# Side-chain replacements in a minibinder against ThiS

The target was the thiamine biosynthesis protein ThiS from Desulfobacteraceae.

Target sequence: MIIVDGRDYPWREGMTVAELINKIDGRGHCAVVRLNDRTISRPHFESTLVPDHAKIFLLPMIAGG

Starting minibinder: GPPPLVPVYAGVKIDRGKGFELAVVEMRRPADRRLSDEEIAARARRVVARYLRRKGLPKARFRIIATADEVSDLNPAFEKLLQ

Computed backbone of the complex, before any changes:
């Protein structure tokens, strides 16, 4: 299990940040996540594995005009 | 034709009574018009203020902590706050 924005989510070996974000924010608006004590930006979502027991927070993307 | 719009980003720290939240502001500029960090930050403050009003938090305090042309360039400022 991992924790995403304070809620439990199932974990799978080989899960990427991209896979997780697609399930949670299917419209693709998220550009930065906190993974434990690190920040991971969108260009690295597909290459970053989510470890088991990770704590993840999705940073809101605020659209300007 | 007109120059394409390209993204520009700001990192924001939003005070929330018991701590803070981090967010990213995405804005657009013409590819041929560079904006100073101060211009980007000023625009980002207006965007965040509008967002917070829409979220029902018009009095929440916040600070622009970084600006960048690439979203990944915001990471050092975010990570400094997480230490």
């Amino acid at each position: 299990m991992i924790i995403v924005d304070g809620r439990d989510y199932p974990w799978r070996e080989g899960m990427t940040v991209a896979e997780l974000i697609n399930k949670i924010d299917g419209r693709g608006h998220c550009a930065v996540v906190r993974l434990n004590d690190r920040t991971i930006s969108r260009p690295h979502f597909e290459s970053t594995l989510v470890p088991d027991h990770a704590k993840i927070f999705l940073l809101p993307m605020i659209a300007g005009g | 034709g007109p120059p394409p719009l390209v993204p520009v980003y700001a990192g924001v720290k939003i005070d929330r009574g018991k701590g803070f939240e981090l967010a990213v502001v995405e804005m657009r500029r013409p590819a041929d018009r560079r904006l100073s960090d101060e211009e980007i930050a000023a625009r980002a403050r207006r965007v965040v203020a509008r967002y917070l009003r829409r979220k029902g938090l018009p009095k929440a305090r916040f600070r622009i902590i970084a600006t960048a042309d690439e979203v990944s360039d915001l990471n050092p400022a975010f990570e400094k706050l997480l230490q």

All structures and binding effects described here were computed, not measured.

## D15Q, T67V and N75A

Binder residues D15 and T67, in the first and third strands, had no lasting target contacts. N75, in the second helix, hydrogen-bonded to target T39 and S41.

As far as predicted binding goes, this trio was detrimental, and the starting design remained the current lead. A75 only grazed target R34 and T39, and the binder's F78 and E79 also lost contacts with T39. Alanine's inability to make side-chain hydrogen bonds is a plausible cause, though the variant did not isolate it.

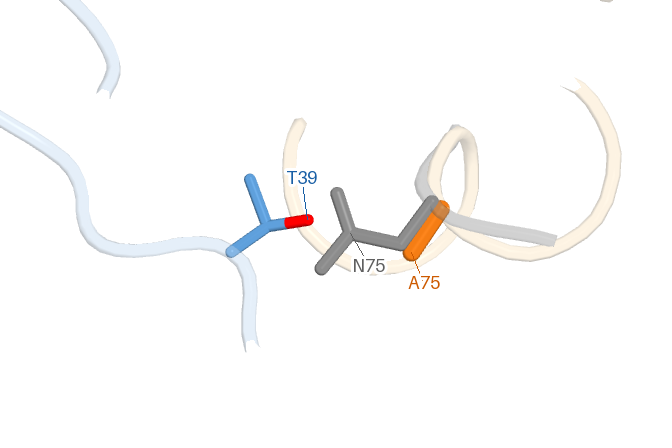
N75A near target T39, with the old binder laid onto the new pose; close-ups show old side chains in gray, new ones in orange and target residues in blue. These views use one predicted model apiece and draw its polar contacts as dashes; the text goes by what most predictions agree on, which may be fewer bonds.

## V47I, Y51R and E79K

In the binder's first helix, V47 touched target G64 and Y51 touched target I62. E79, in the second helix, formed a salt bridge with target R38 and hydrogen bonds with T39.

My guess from the modelling is that these replacements weakened binding. I47 and R51 kept their predecessors' partners, but K79 merely brushed target D37. Reversing a charge beside an arginine makes E79K the likeliest culprit.

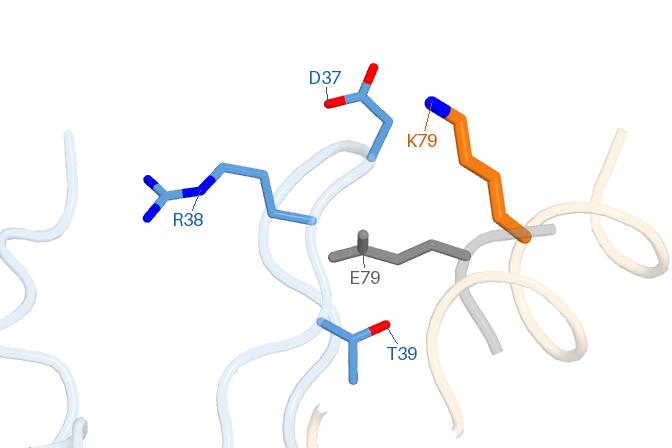
E79K with target D37, R38 and T39.

## M27V

M27, in the binder's second strand, made only glancing contact with target G64.

With M27V, predicted affinity fell. Valine made no stable target contact, while the binder's N75 lost its hydrogen bond to target S41, and F78 lost touch with target V32 and T39. Those distant losses suggest a shifted pose, without explaining its cause.

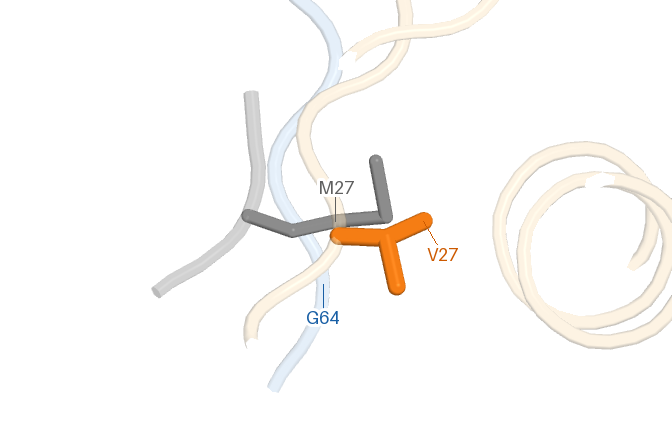
M27V beside target G64.

## F78W

F78, in the binder's second helix, rested against target V32, T39 and L59.

Here's the takeaway for F78W: modelled binding deteriorated. Tryptophan kept target L59 and reached R34, but left V32 and T39. The binder also lost hydrogen bonds from N75 to target S41 and from E79 to the T39 backbone. The larger ring probably fitted poorly and displaced its neighbours.

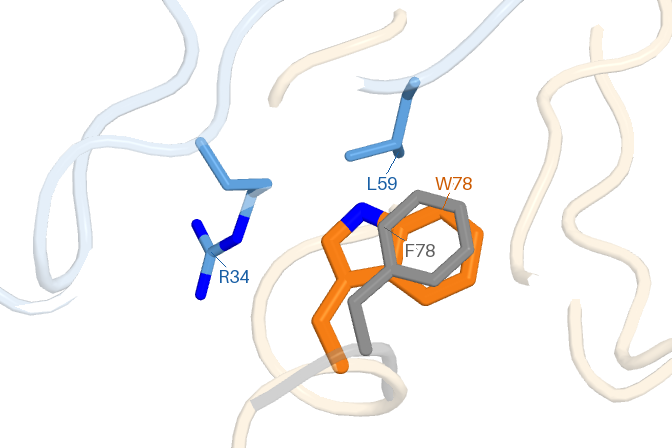
F78W with target R34 and L59, the old binder laid onto the new pose.

## Y9V

Y9, in the binder's first strand, just skimmed target M61.

In our computational screen, Y9V was predicted to strengthen binding, and this variant became the current lead. V9 itself had no persistent target contact. Target V32 met the binder's V71 in place of V24 and F78, and binder A23 lost target I62. These shifts do not explain the gain; perhaps valine, which favors strands, suited the binder's own fold.

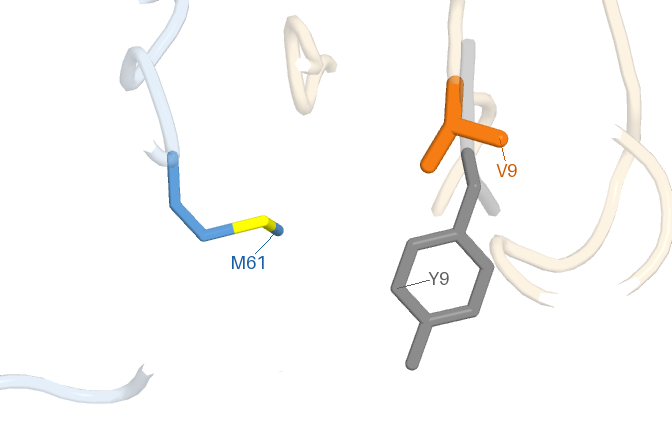
Y9V near target M61.

## E26Y, F78A and E79Y

E26, in the binder's second strand, paired its backbone with target I62 and G64. F78 lay against target T39 and L59, while E79 touched R38 and hydrogen-bonded to the T39 backbone.

For predicted binding, this combination was highly detrimental. No reliable bound arrangement emerged, so new contacts could not be read. Removing a hydrophobic ring and two acidic groups at once left several possible causes.

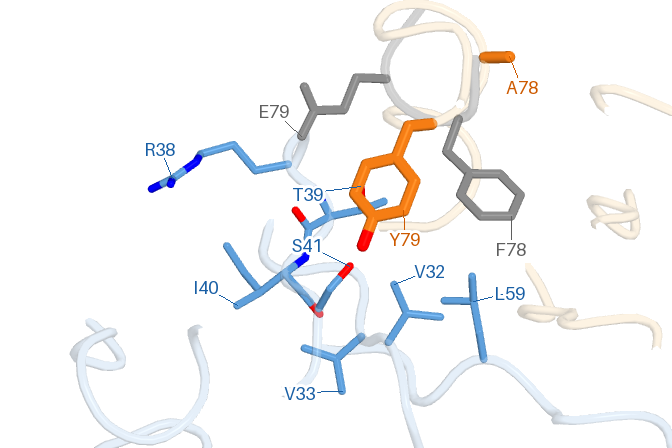
E79Y and F78A near target V32, R38, T39 and L59, with the variant laid onto the earlier design's pose.

## E26V

This variant changed only binder E26, whose backbone hydrogen-bonded to target I62 and G64.

My reading of the prediction is that E26V greatly weakened binding. The binder could not be placed with confidence. Valine can make the same backbone bonds, so the contacts do not explain this; glutamate's side chain may have had an indirect role.

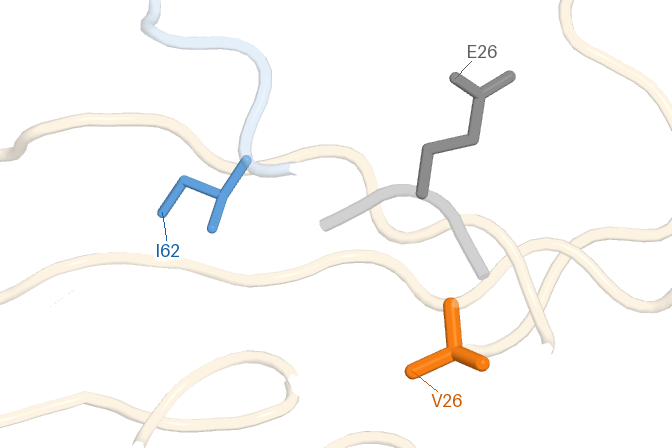
E26V near target I62, with the variant laid onto the earlier design's pose.

## N75H, E79D and L82R

Binder N75 hydrogen-bonded to target T39 and S41, and E79 contacted R38 and the T39 backbone. L82, in the binder's tail, leaned on target R34 and D37.

With these replacements, predicted affinity rose, and all three were carried forward in the current lead. H75 sat against target T39 and S41, hydrogen-bonding to the latter. D79 formed a salt bridge with target R34 and hydrogen-bonded to T39's side chain and backbone, while R82 lay against target D37. Binder L22 and the F78 backbone also gained contacts with R34. Better matching of this polar patch probably helped, but no single replacement can take the credit.

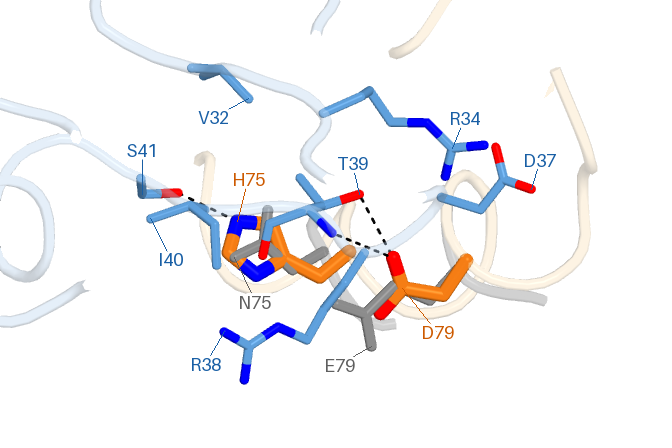
E79D and N75H with target R34, D37, R38, T39 and S41.

## R43L, V71E and L81V

R43, in the binder's first helix, made no regular target contact. V71, in the second, lightly touched target V32, S41 and M61. The backbone of tail residue L81 hydrogen-bonded to target R34.

The takeaway for this set: computed binding deteriorated sharply. L43 stayed clear of the target and V81 kept the backbone bond, but E71 pressed against target V32, and binder V25 lost target I62. Putting a charge against a hydrophobic side chain may have been costly, although the other replacements could have contributed.

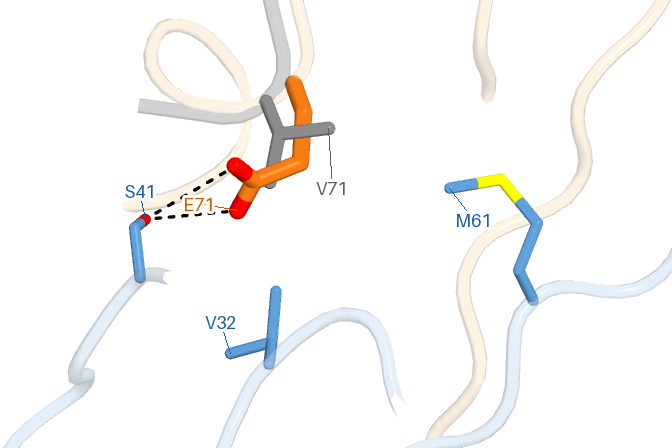
V71E with target V32, S41 and M61.

## L22V

L22, in the binder's second strand, touched both target R34 and L59.

The screen predicted that L22V would weaken binding substantially. Valine retained L59 but lost R34; elsewhere, binder V25 lost target I62 and E26 gained target M61. Leucine's extra length probably let it span both partners.

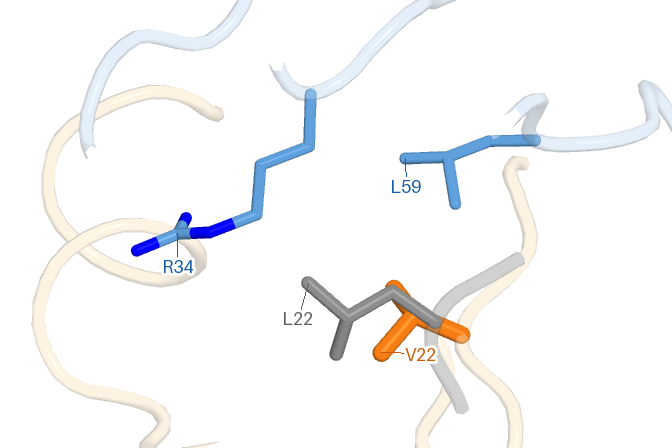
L22V with target R34 and L59.

## V25T, H75Y and L81E

Binder V25, in the second strand, lay against target I62. H75 touched target T39 and hydrogen-bonded to S41, and L81 made its backbone bond to target R34.

In terms of expected binding, these replacements were severely detrimental. The prediction gave no trustworthy complex. A hydroxyl beside target I62 or a bulkier ring near S41 could have been responsible, but neither was separated from the new charge at 81.

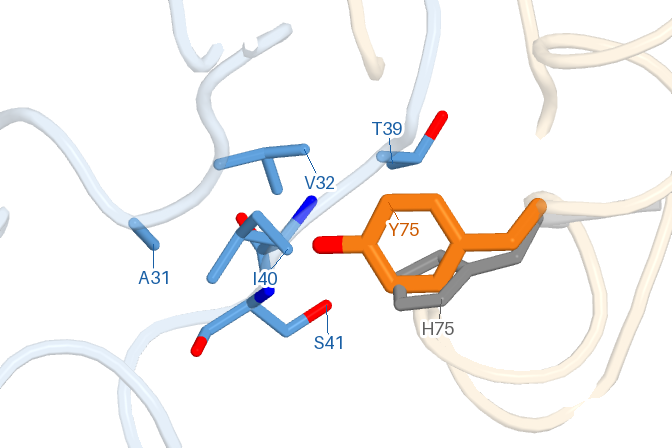
H75Y near target T39, I40 and S41, with the variant laid onto the earlier design's pose.

## F78L

Binder F78 covered target T39 and L59 with its ring and hydrogen-bonded to R34 through its backbone.

Going by the model, my guess is that F78L weakened binding. The backbone bond survived, but both side-chain contacts disappeared. Together with the tryptophan result, this suggests a site where size and shape mattered as well as hydrophobicity.

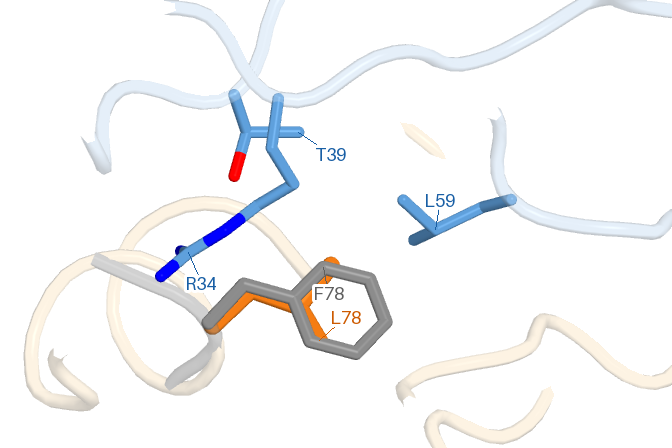
F78L with target R34, T39 and L59.

## D79E

Binder D79 held a salt bridge to target R34 and hydrogen bonds to T39.

With D79E, predicted affinity fell steeply, and no dependable binding geometry was found. Glutamate has the same charge but is one carbon longer. It had been accommodated in earlier designs, so the preference probably depended on context: alongside binder H75 and R82, the shorter acid may have been needed to meet both partners.

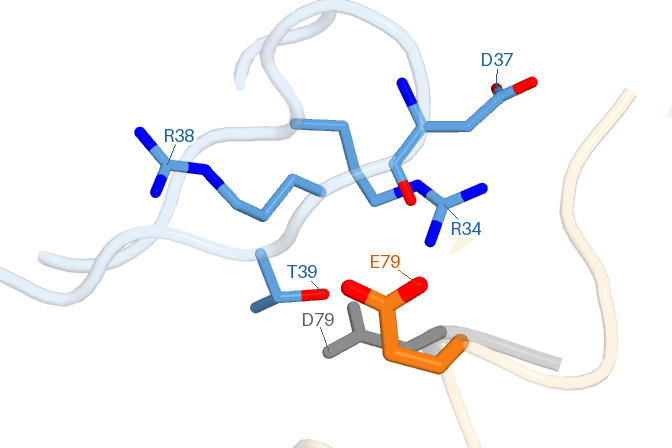
D79E near target R34, D37, R38 and T39, with the variant laid onto the earlier design's pose.

## R43W

Binder R43, in the first helix, had no sustained contact with the target.

Here the takeaway was that modelled binding held roughly steady, and the current lead was kept. Tryptophan did not engage the target either, which probably explains why such a large chemical change mattered so little.

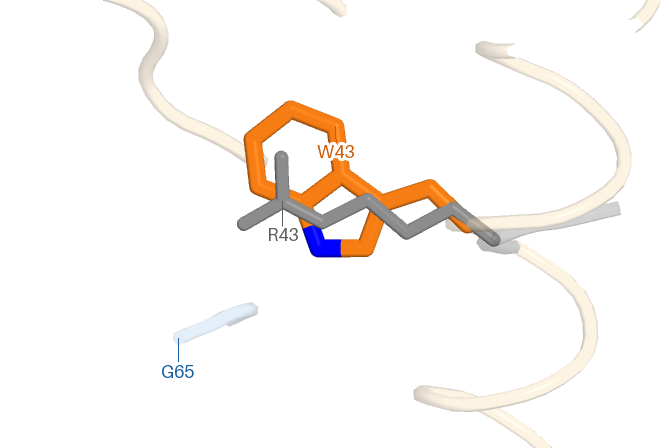
R43W with target G65.

## E26N, L81I and Q83N

The backbone of binder E26 paired with target I62 and G64, and that of L81 bonded to target R34. The terminal Q83 hydrogen-bonded to target R34, made backbone bonds to D37 and K55, and touched F57.

In the computational screen, this variant was predicted to bind far more weakly. N26 and I81 preserved their backbone bonds, but N83 only brushed target D37. Binder D79 lost its salt bridge to target R34, and V25 lost target I62. Shortening residue 83 may have loosened the tail, though position 26 had already proved sensitive alone.

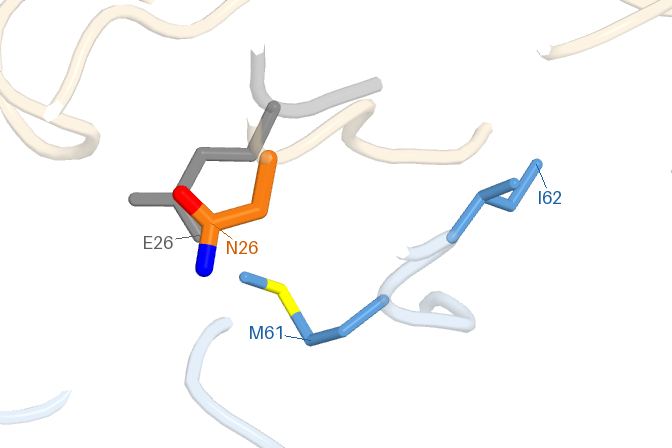
E26N with target M61 and I62.

## E26A, R82M and Q83E

Binder E26 was paired with target I62 and G64, R82 lay against target D37, and Q83 contacted target R34, D37, K55 and F57.

As far as computed binding goes, these replacements were strongly detrimental. A26 kept the pairing and touched target M61, and M82 moved to target R34, but E83 had no stable partner. Binder L22 and F78 lost R34, and V25 lost target I62. A more negative tail may have been unwelcome near target D37, although losing E26 could also account for the drop.

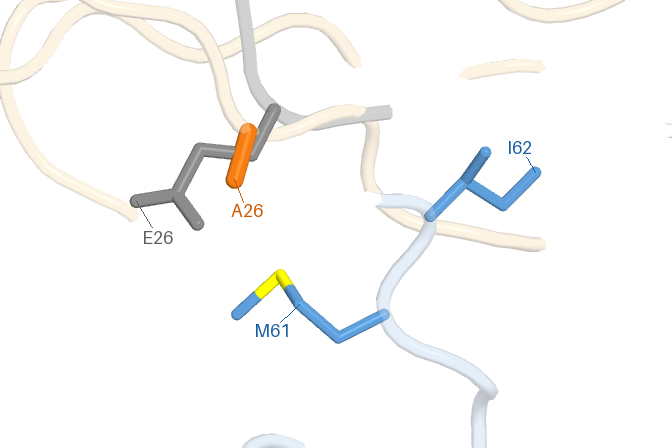
E26A with target M61 and I62.

## L22K

Binder L22 spanned target R34 and L59 from the second strand.

My expectation from the model is that L22K weakened binding drastically. No convincing placement of the binder emerged. Lysine would put a positive charge beside an arginine and a leucine. With the valine result, this suggests the position needed both reach and nonpolar character.

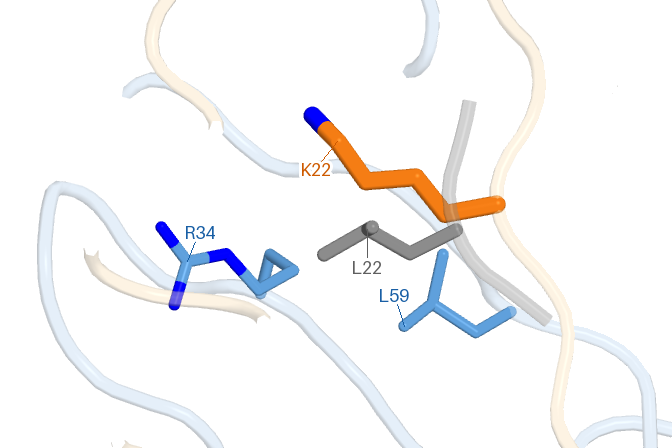
L22K with target R34 and L59.

## R82K

R82, in the binder's tail, rested against target D37.

With R82K, predicted affinity stayed about where it was, and arginine was retained. Lysine kept the D37 contact, suggesting that either long, positive side chain suited this spot. Binder V25 lost target I62 here too, so that loss alone probably did not explain the earlier large drops.

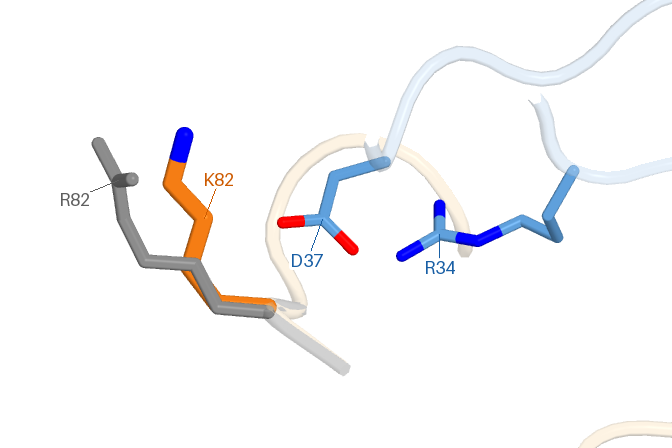
R82K with target R34 and D37.

## The overall best design

The best design carried Y9V, N75H, E79D and L82R. It was predicted to bind far better than the starting design, with a confidently modelled interface.

Final sequence: GPPPLVPVVAGVKIDRGKGFELAVVEMRRPADRRLSDEEIAARARRVVARYLRRKGLPKARFRIIATADEVSDLHPAFDKLRQ

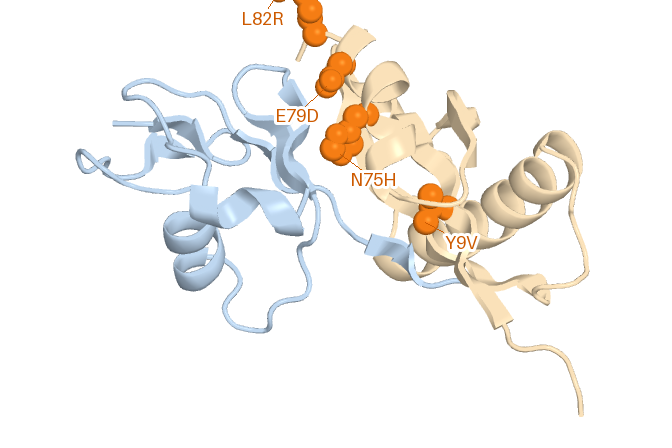
The whole final complex, with the target in pale blue, the binder in pale orange and side chains that differ from the start as orange spheres.

## What this target wants from a binder

The predictions favor a binder strand that pairs with the target's C-terminal stretch: V24, E26 and R28 made backbone hydrogen bonds to target P60, I62, G64 and G65. Binder A23, V25 and Y51 supplied nonpolar surface against target I62, and V47 met G64. Glutamate is worth keeping at 26, since every variant replacing it fared far worse, for reasons the contacts left unclear.

Around target L59, the predictions favor leucine at binder position 22 and phenylalanine at 78. For the target's polar patch, they favor histidine at 75 facing T39 and S41, aspartate at 79 meeting R34 and T39, arginine or lysine at 82 beside D37, and glutamine at 83 reaching R34. Much of the evidence for 75, 82 and 83 came from combined replacements. Away from the main contacts, valine was preferred to tyrosine at binder position 9, while 43 tolerated tryptophan.

The predictions argue against shortening or charging binder residue 22, resizing the side chain at 78, replacing M27 with valine, or lengthening D79 once H75 and R82 are in place. More tentatively, they discourage an acid at 71 and a positive charge at 79.